# Tuning a nanobody against a bacterial DUF2769 protein

An aspartate sits in a short loop between two helices of the target, a bacterial DUF2769 domain-containing protein. Nearby are a helix lined with glutamates, an arginine, and a nonpolar patch that includes a tryptophan. The binder is a nanobody that approaches this site with its three variable loops, CDR1, CDR2 and CDR3.

Target sequence: MNQTTDVKVPFTRPNAKKCICWKCPVQADSECIEKNAEKMGEVMTTNFFEPDIIPGLYCSSGVAFCKDIDTSRPCICPECPVFIEYGLEKCHPTHHYCKNGRAICPF

Starting nanobody: QVQLVESGGGLVQAGGSLRLSCAVSGRTSDIRAMGWFRQAPGKEREFVATIHTLFGVLLYADSVKGRFTISRDTAKNMVFLQMNSLKIEDTALYYCAVRLRRGGISSENPEAYDYWGQGTQVTVSS

Predicted structure:
């Protein structure tokens, strides 16, 4: 192998706007998520677009910053426009990126 | 300082439908979630459905998925429970509840809720 697998999903504002993680039951009861989500409108328009602030796009950024999420709840990532657009069904993991880390796709 | 009044309960035959309403008044700007619970005679209060206010995330008990729909009218400060395909085991006193505090407790747990209505009876007959 003369190259390593890079991050499949770019961490960008357009992808964050398509992401549905913030609607996910996994995050519904998290106080940490509520605090960050209240700032989301402001963050999407400023220079502070960072993985440890955005409550989503975990298929790009990796394990969720907020630790009080309920990962026993059903994941909705397979229905996500980002999941579909980037073909993540062929990658690992295929769900619960917030717990399991970012999508890593074989060559 | 939130008041909840349920309505819409009644007697209905199995397979029928009812729509429950909950009028919410008082300091409603701090509400984080609104839910429906039910309690049948001799049983613990049981989670039915919740709607979170920030992103509109919906949660349902497995026993009611596909049959019940929770919704809200933000302008009128109302929350609804549309109950279809009713079964005898749906017979219970139905409570509306609201949570003001931030998360950290499952919204399926009654202890997550700060204010409760008096309940409206739903009776499903064969």
């Amino acid at each position: 192998m003369n190259q390593t697998t890079d991050v499949k999903v770019p961490f960008t504002r357009p992808n964050a706007k398509k992401c549905i993680c913030w609607k996910c039951p996994v995050q519904a009861d998290s106080e940490c998520i509520e605090k960050n989500a209240e700032k989301m409108g402001e963050v999407m328009t400023t220079n502070f677009f960072e993985p440890d602030i955005i409550p989503g796009l975990y298929c790009s950024s990796g394990v969720a910053f907020c630790k009080d999420i309920d990962t026993s709840r059903p994941c909705i990532c397979p229905e996500c426009p980002v999941f579909i657009e980037y073909g993540l069904e062929k990658c690992h993991p295929t769900h619960h990126y917030c717990k399991n880390g970012r999508a890593i796709c074989p060559f | 300082q939130v008041q909840l009044v349920e309505s819409g309960g009644g007697l209905v035959q199995a397979g029928g439908s009812l729509r429950l309403s909950c009028a919410v008044s008082g300091r409603t700007s701090d509400i984080r979630a609104m839910g429906w619970f039910r309690q049948a005679p001799g049983k613990e209060r049981e989670f039915v459905a919740t709607i979170h206010t920030l992103f509109g995330v919906l949660l349902y008990a497995d026993s009611v998925k596909g049959r019940f729909t929770i919704s809200r009218d933000t302008a009128k400060n109302m929350v609804f429970l549309q109950m279809n395909s009713l079964k005898i085991e749906d017979t219970a006193l139905y409570y509306c509840a609201v949570r003001l505090r931030r998360g950290g407790i499952s919204s399926e747990n009654p202890e997550a809720y700060d204010y409760w209505g008096q309940g409206t009876q739903v009776t499903v007959s064969s």

All structures and binding outcomes here are computed predictions, not measurements. Residues are numbered sequentially along each chain, not by an antibody scheme. Each design is made from the best design so far and compared with it.

## CDR2 and the nonpolar patch

The first design is L54A/V57I/N109R. In the starting binder, L54 rests on the target's A37 and V57 on the target's K23 and A28, while N109 in CDR3 has no lasting contact. With these replacements in place, the binder is predicted to outbind the starting design, and all three are carried forward.

The binder's A54 only grazes target E34 and A37, I57 adds target Q27 to the valine's contacts, and R109 still has no steady partner. The binder's unchanged F55, already against target W22 and A37, now also reaches target I33, M40 and P55, although binder G104 loses a backbone hydrogen bond to the target's loop aspartate, D29. A smaller neighbor may let the phenylalanine ring settle deeper, but no single replacement can be credited.

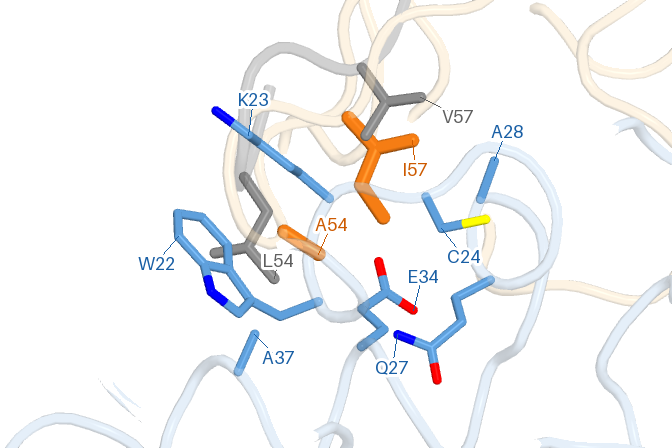
V57I and L54A near target W22, K23, Q27, A28, E34 and A37, with old side chains in gray, new ones in orange and target residues in blue. Here and below, any dashes link polar atoms that lie close in one sampled model; the text counts only contacts that most of the models share.

## CDR3 and its charged neighbors

R102F puts an aromatic ring in place of a CDR3 arginine that lies against the target's E31. If it is applied, binding is expected to drop sharply, and it is not kept.

No reliable bound arrangement emerges, so there are no new contacts to read. Removing a positive charge beside an acidic helix may be costly in this version of the binder.

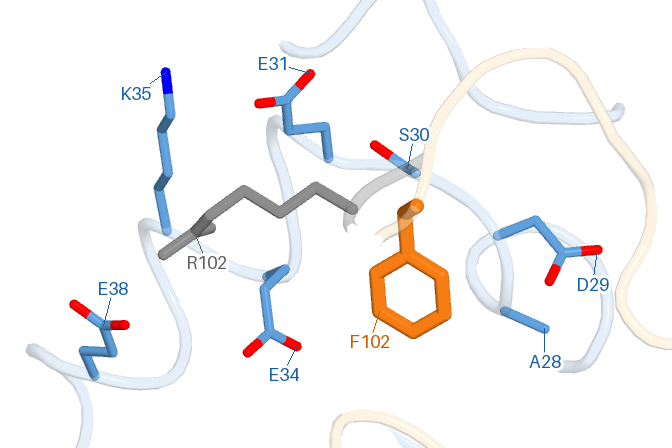
R102F beside target D29, E31, E34, K35 and E38.

S106Q lengthens a binder serine that hydrogen bonds to the target's R73. The predicted effect is strongly unfavorable for binding, so the serine stays.

The binder cannot be placed with confidence. Glutamine also forms hydrogen bonds, but its polar group sits farther from the backbone and may be unable to reproduce the serine's bond.

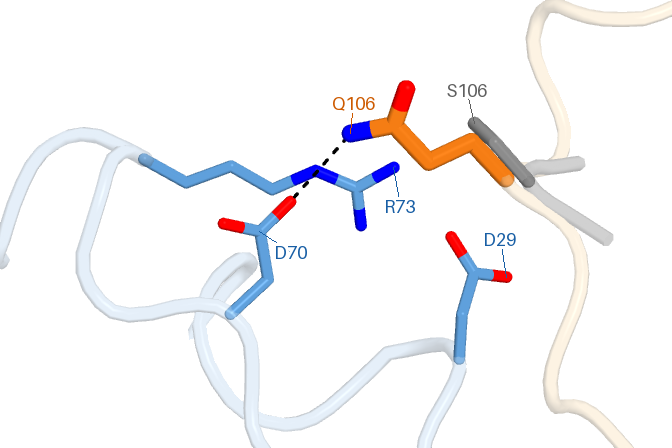
S106Q with target D29, D70 and R73.

## Where CDR2 and CDR3 flank the aspartate

F55R/S106R changes both loops. The binder's F55 covers target W22, I33, A37, M40 and P55, and its S106 bonds to target R73. Adding the pair should leave predicted binding about the same, and the best design so far is retained.

Binder R55 stays against target W22 and hydrogen bonds to the backbone of target Q27 and A28. Binder R106 forms a salt bridge with target D70 but sits close to the like charge of target R73. Elsewhere, the binder's G103 and G104 gain backbone bonds to target E34 and D29, its H52 loses a bond to target A28, and its I57 trades target Q27 for C24. New polar contacts plausibly offset lost nonpolar ones, though the two replacements cannot be judged separately.

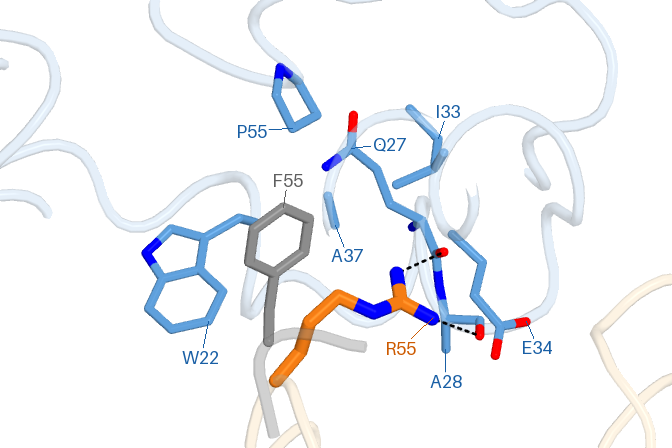
F55R among target W22, Q27, A28, I33, A37 and P55.

In H52Y/G103T, the outgoing histidine lies on the target's A28 and hydrogen bonds to its backbone, while the glycine brushes target D29, E31 and E34. The pair appears to impair modelled binding and is set aside.

Binder Y52 contacts target A28 and D29, hydrogen bonding to the latter, and T103 makes only glancing contact. The binder's R102 and G104 also gain bonds in this region, but its F55 loses target I33, M40 and P55. One reading is that added bulk shifts the binder and partly lifts the ring off its patch, a loss the extra hydrogen bonds do not repay.

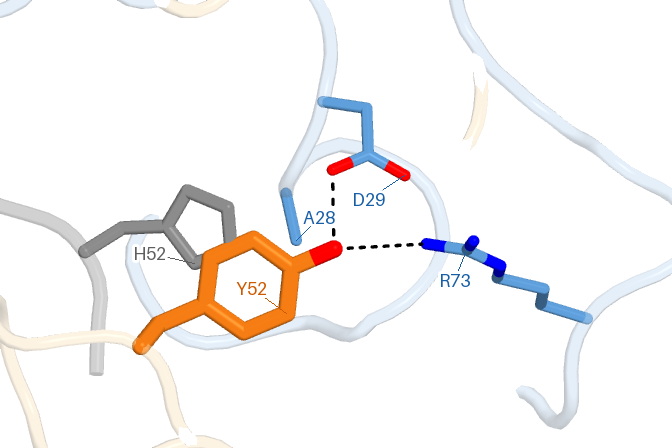
H52Y with target A28, D29 and R73.

T53K/R102F replaces a CDR2 threonine that has no steady target contact, together with the arginine lying against target E31. With both in place, the binder is predicted to outbind the best design so far, and the pair is carried forward.

Binder F102 lies along target D29, E31 and E34, binder K53 just reaches target E34 and E38, and binder A54 settles against E34. R102F alone fares very poorly on this same background, so T53K accounts for the difference between those two designs. Perhaps the lysine restores positive charge near the acidic helix, freeing position 102 to pack a ring against the glutamates' carbon stems. What T53K would do alone is untested.

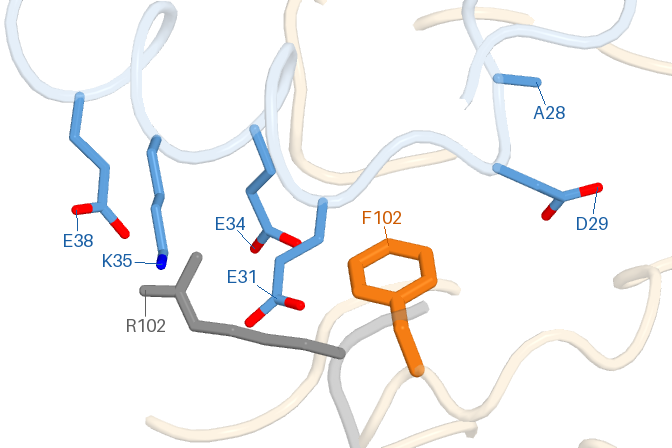
R102F alongside target D29, E31, E34, K35 and E38.

S107Y replaces a binder serine that hydrogen bonds to target D29 through both its backbone and its hydroxyl. If it is applied, computed binding falls steeply, and the serine is retained.

The prediction finds no trustworthy placement. Serine holds its hydroxyl close to the backbone, where both can engage one carboxylate, and a tyrosine is probably too large to do so.

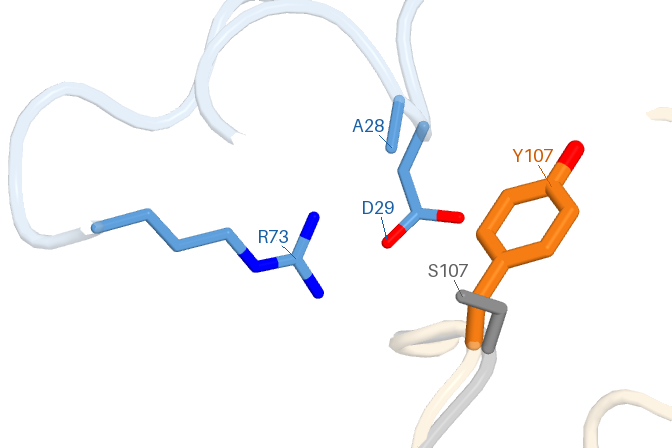
S107Y laid onto the earlier design's pose, with target A28, D29 and R73.

## The tip of CDR2

A54S adds a hydroxyl to the binder alanine resting on target E34. Its predicted effect on binding is unfavorable, so alanine stays.

S54 rests on the same glutamate, and the contacts do not explain the loss. One possibility is the cost of taking a hydroxyl out of water without giving it a partner.

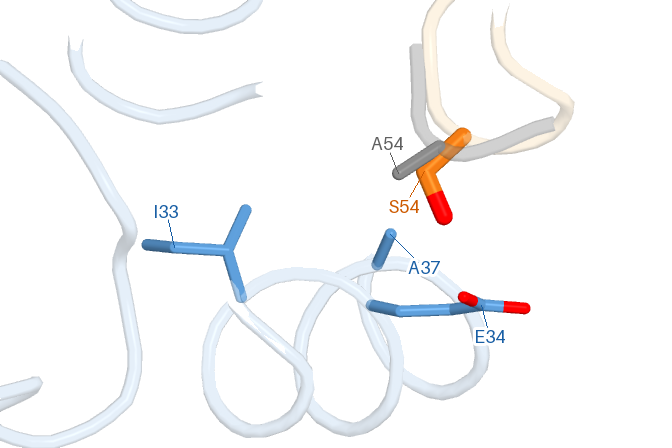
A54S near target I33, E34 and A37.

F55T/I57F moves the aromatic ring along CDR2. Beforehand, binder F55 spans target W22, I33, A37, M40 and P55, and binder I57 touches target W22, K23, Q27 and A28. Adding these replacements should make modelled binding much weaker, and neither is kept.

The complex is too uncertain to show new contacts. Threonine probably cannot cover the patch, and a ring at position 57 may not fit, but either could be responsible.

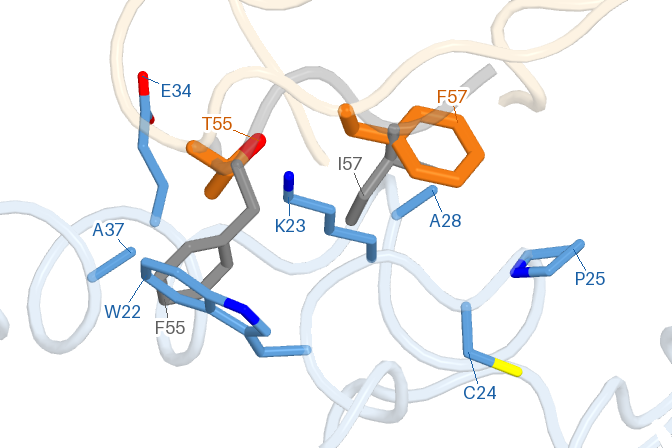
I57F and F55T with target W22, K23, P25, A28 and A37.

K53N removes the charge from the binder lysine at the fringe of target E34 and E38. It appears to impair predicted binding, and the lysine remains.

N53 does gain a hydrogen bond to target E34. The loss despite that bond suggests that lysine contributes through electrostatic attraction, which acts without close contact.

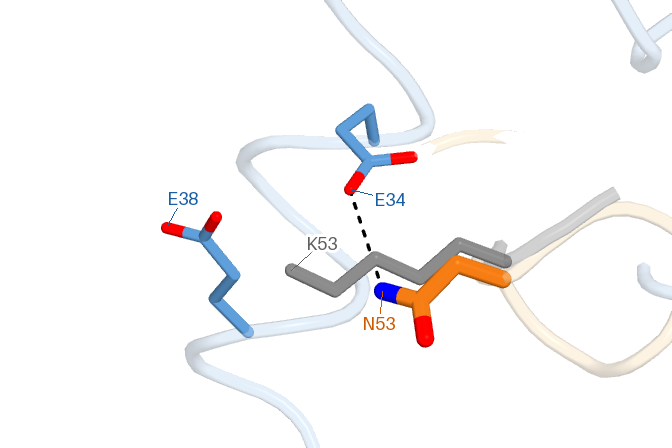
K53N beside target E34 and E38.

F55V shrinks the binder's ring on target W22, I33, A37, M40 and P55 to a small branched side chain. With valine in place, the binder is expected to fall far short of the best design so far, which stands.

No dependable pose results. Being nonpolar is evidently not enough, and reach may matter more: short valine and threonine both occur in very poor designs, whereas the long arginine, paired with S106R, still touches target W22 and is tolerated.

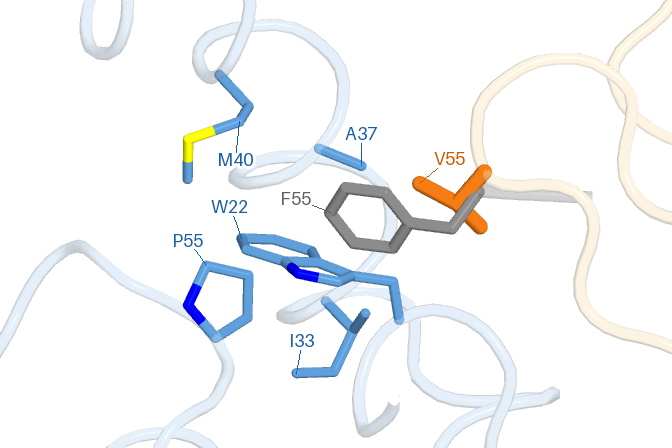
F55V among target W22, I33, A37, M40 and P55.

## CDR1 and the loops facing the acidic surface

A33V enlarges an alanine in the binder's CDR1 that makes no lasting contact with the target. If it is applied, predicted binding goes up, and this becomes the best design so far.

V33 has no steady target contact either, but binder F102 now reaches target E38. The valine may support the neighboring loops from within the nanobody, an indirect effect that the contacts cannot establish.

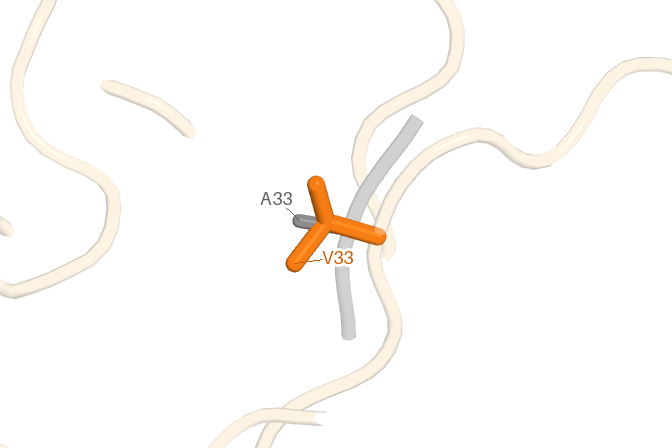
A33V in the binder, with no target residue close enough to be drawn.

S107K offers a positive charge in place of the binder serine whose backbone and hydroxyl hold target D29. The computed effect is strongly unfavorable for binding, and the replacement is dropped.

The binder has no convincing position on the target. Although lysine complements aspartate in charge, this result and that of S107Y suggest that the position needs a short side chain with precise hydrogen bond geometry.

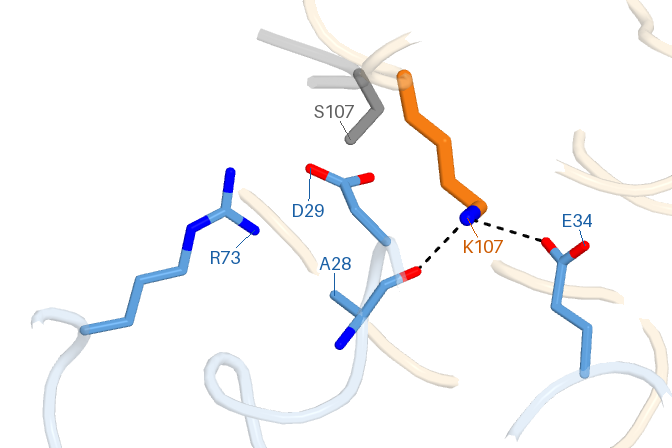
S107K with target A28, D29, E34 and R73.

R32K exchanges one positive residue for another where the binder forms a salt bridge with target E38. Adding it is expected to make binding weaker, so arginine stays.

Binder K32 bridges to both target E34 and E38 and lies against E34. However, binder R99 loses its own salt bridge to E34, and binder F102 gives up target K35 and E38 while gaining D29. The lysine may compete for a glutamate already in use and unsettle CDR3.

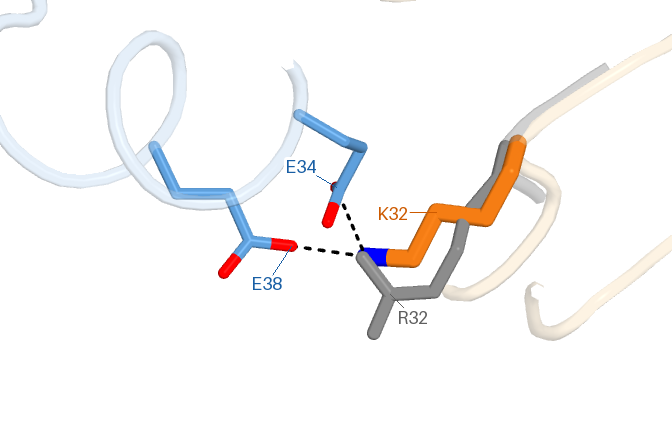
R32K beside target E34 and E38.

R32K/R99H/I105Y alters the binder's R32, paired with target E38, its R99, paired with target D29 and E34, and its I105, which skims D29. The combination appears to impair predicted binding severely and is not adopted.

No new contacts can be assigned with confidence. Histidine is shorter than arginine and mostly neutral, so lost salt bridges are a likely factor, but R32K is already unfavorable alone and the tyrosine's share is unknown.

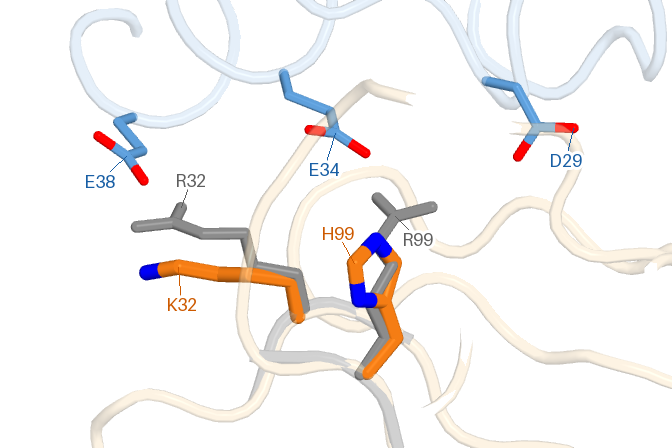
R32K and R99H laid onto the earlier design's pose, with target D29, E34 and E38.

R32K/L58K/L59G changes the same partner of target E38 along with two CDR2 leucines. Binder L58 lightly brushes target P25, and binder L59 lies against target P25, A28 and R73. With these in place, the binder is predicted to underperform the best design so far by a wide margin, and they are discarded.

The bound arrangement is again unresolved. Glycine removes the packing side chain at position 59 and may loosen the backbone, though its effect cannot be separated from those of the lysines.

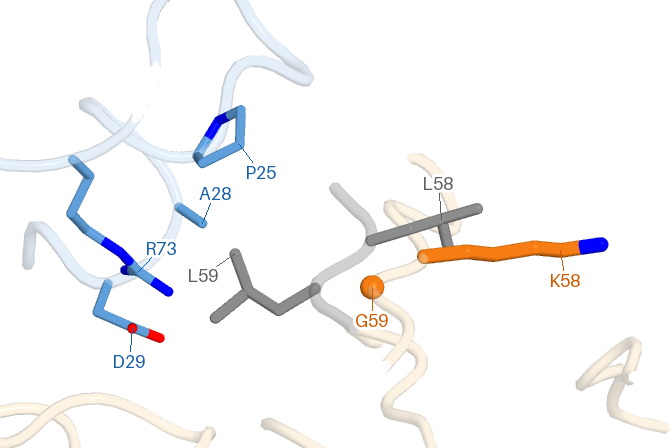
L59G and L58K near target P25, A28, D29 and R73.

## The whole interface

The best design overall carries A33V/T53K/L54A/V57I/R102F/N109R. It is predicted to bind far better than the starting nanobody, with moderate confidence in the modelled interface.

Its sequence: QVQLVESGGGLVQAGGSLRLSCAVSGRTSDIRVMGWFRQAPGKEREFVATIHKAFGILLYADSVKGRFTISRDTAKNMVFLQMNSLKIEDTALYYCAVRLRFGGISSERPEAYDYWGQGTQVTVSS

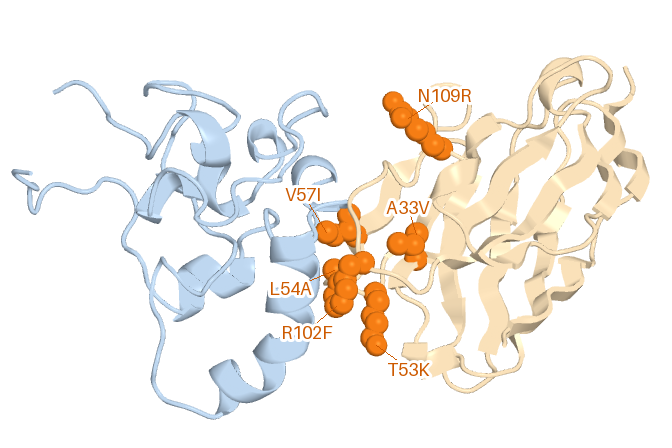
The whole final complex, with the target in pale blue, the binder in pale orange and side chains that differ from the start as orange spheres.

The predictions favor a binder that holds the target's D29 with a small serine at position 107 and an arginine at 99, and meets the target's R73 with a serine at 106 and a glutamate at 108. Facing the target's E34 and E38, they favor positive charge: arginine over lysine at binder position 32, and lysine at 53. Phenylalanine at 102 is favored only in the company of that lysine.

On the nonpolar side, they favor phenylalanine at binder position 55, spread over the patch around the target's W22, with a small alanine beside it at 54. The binder's H52, I57 and L59 surround the target's A28, and valine at binder position 33 seems to help indirectly. The predictions argue against short side chains at 55, long or bulky ones at 107, glutamine at 106, serine at 54, and any uncompensated loss of positive charge facing the acidic helix.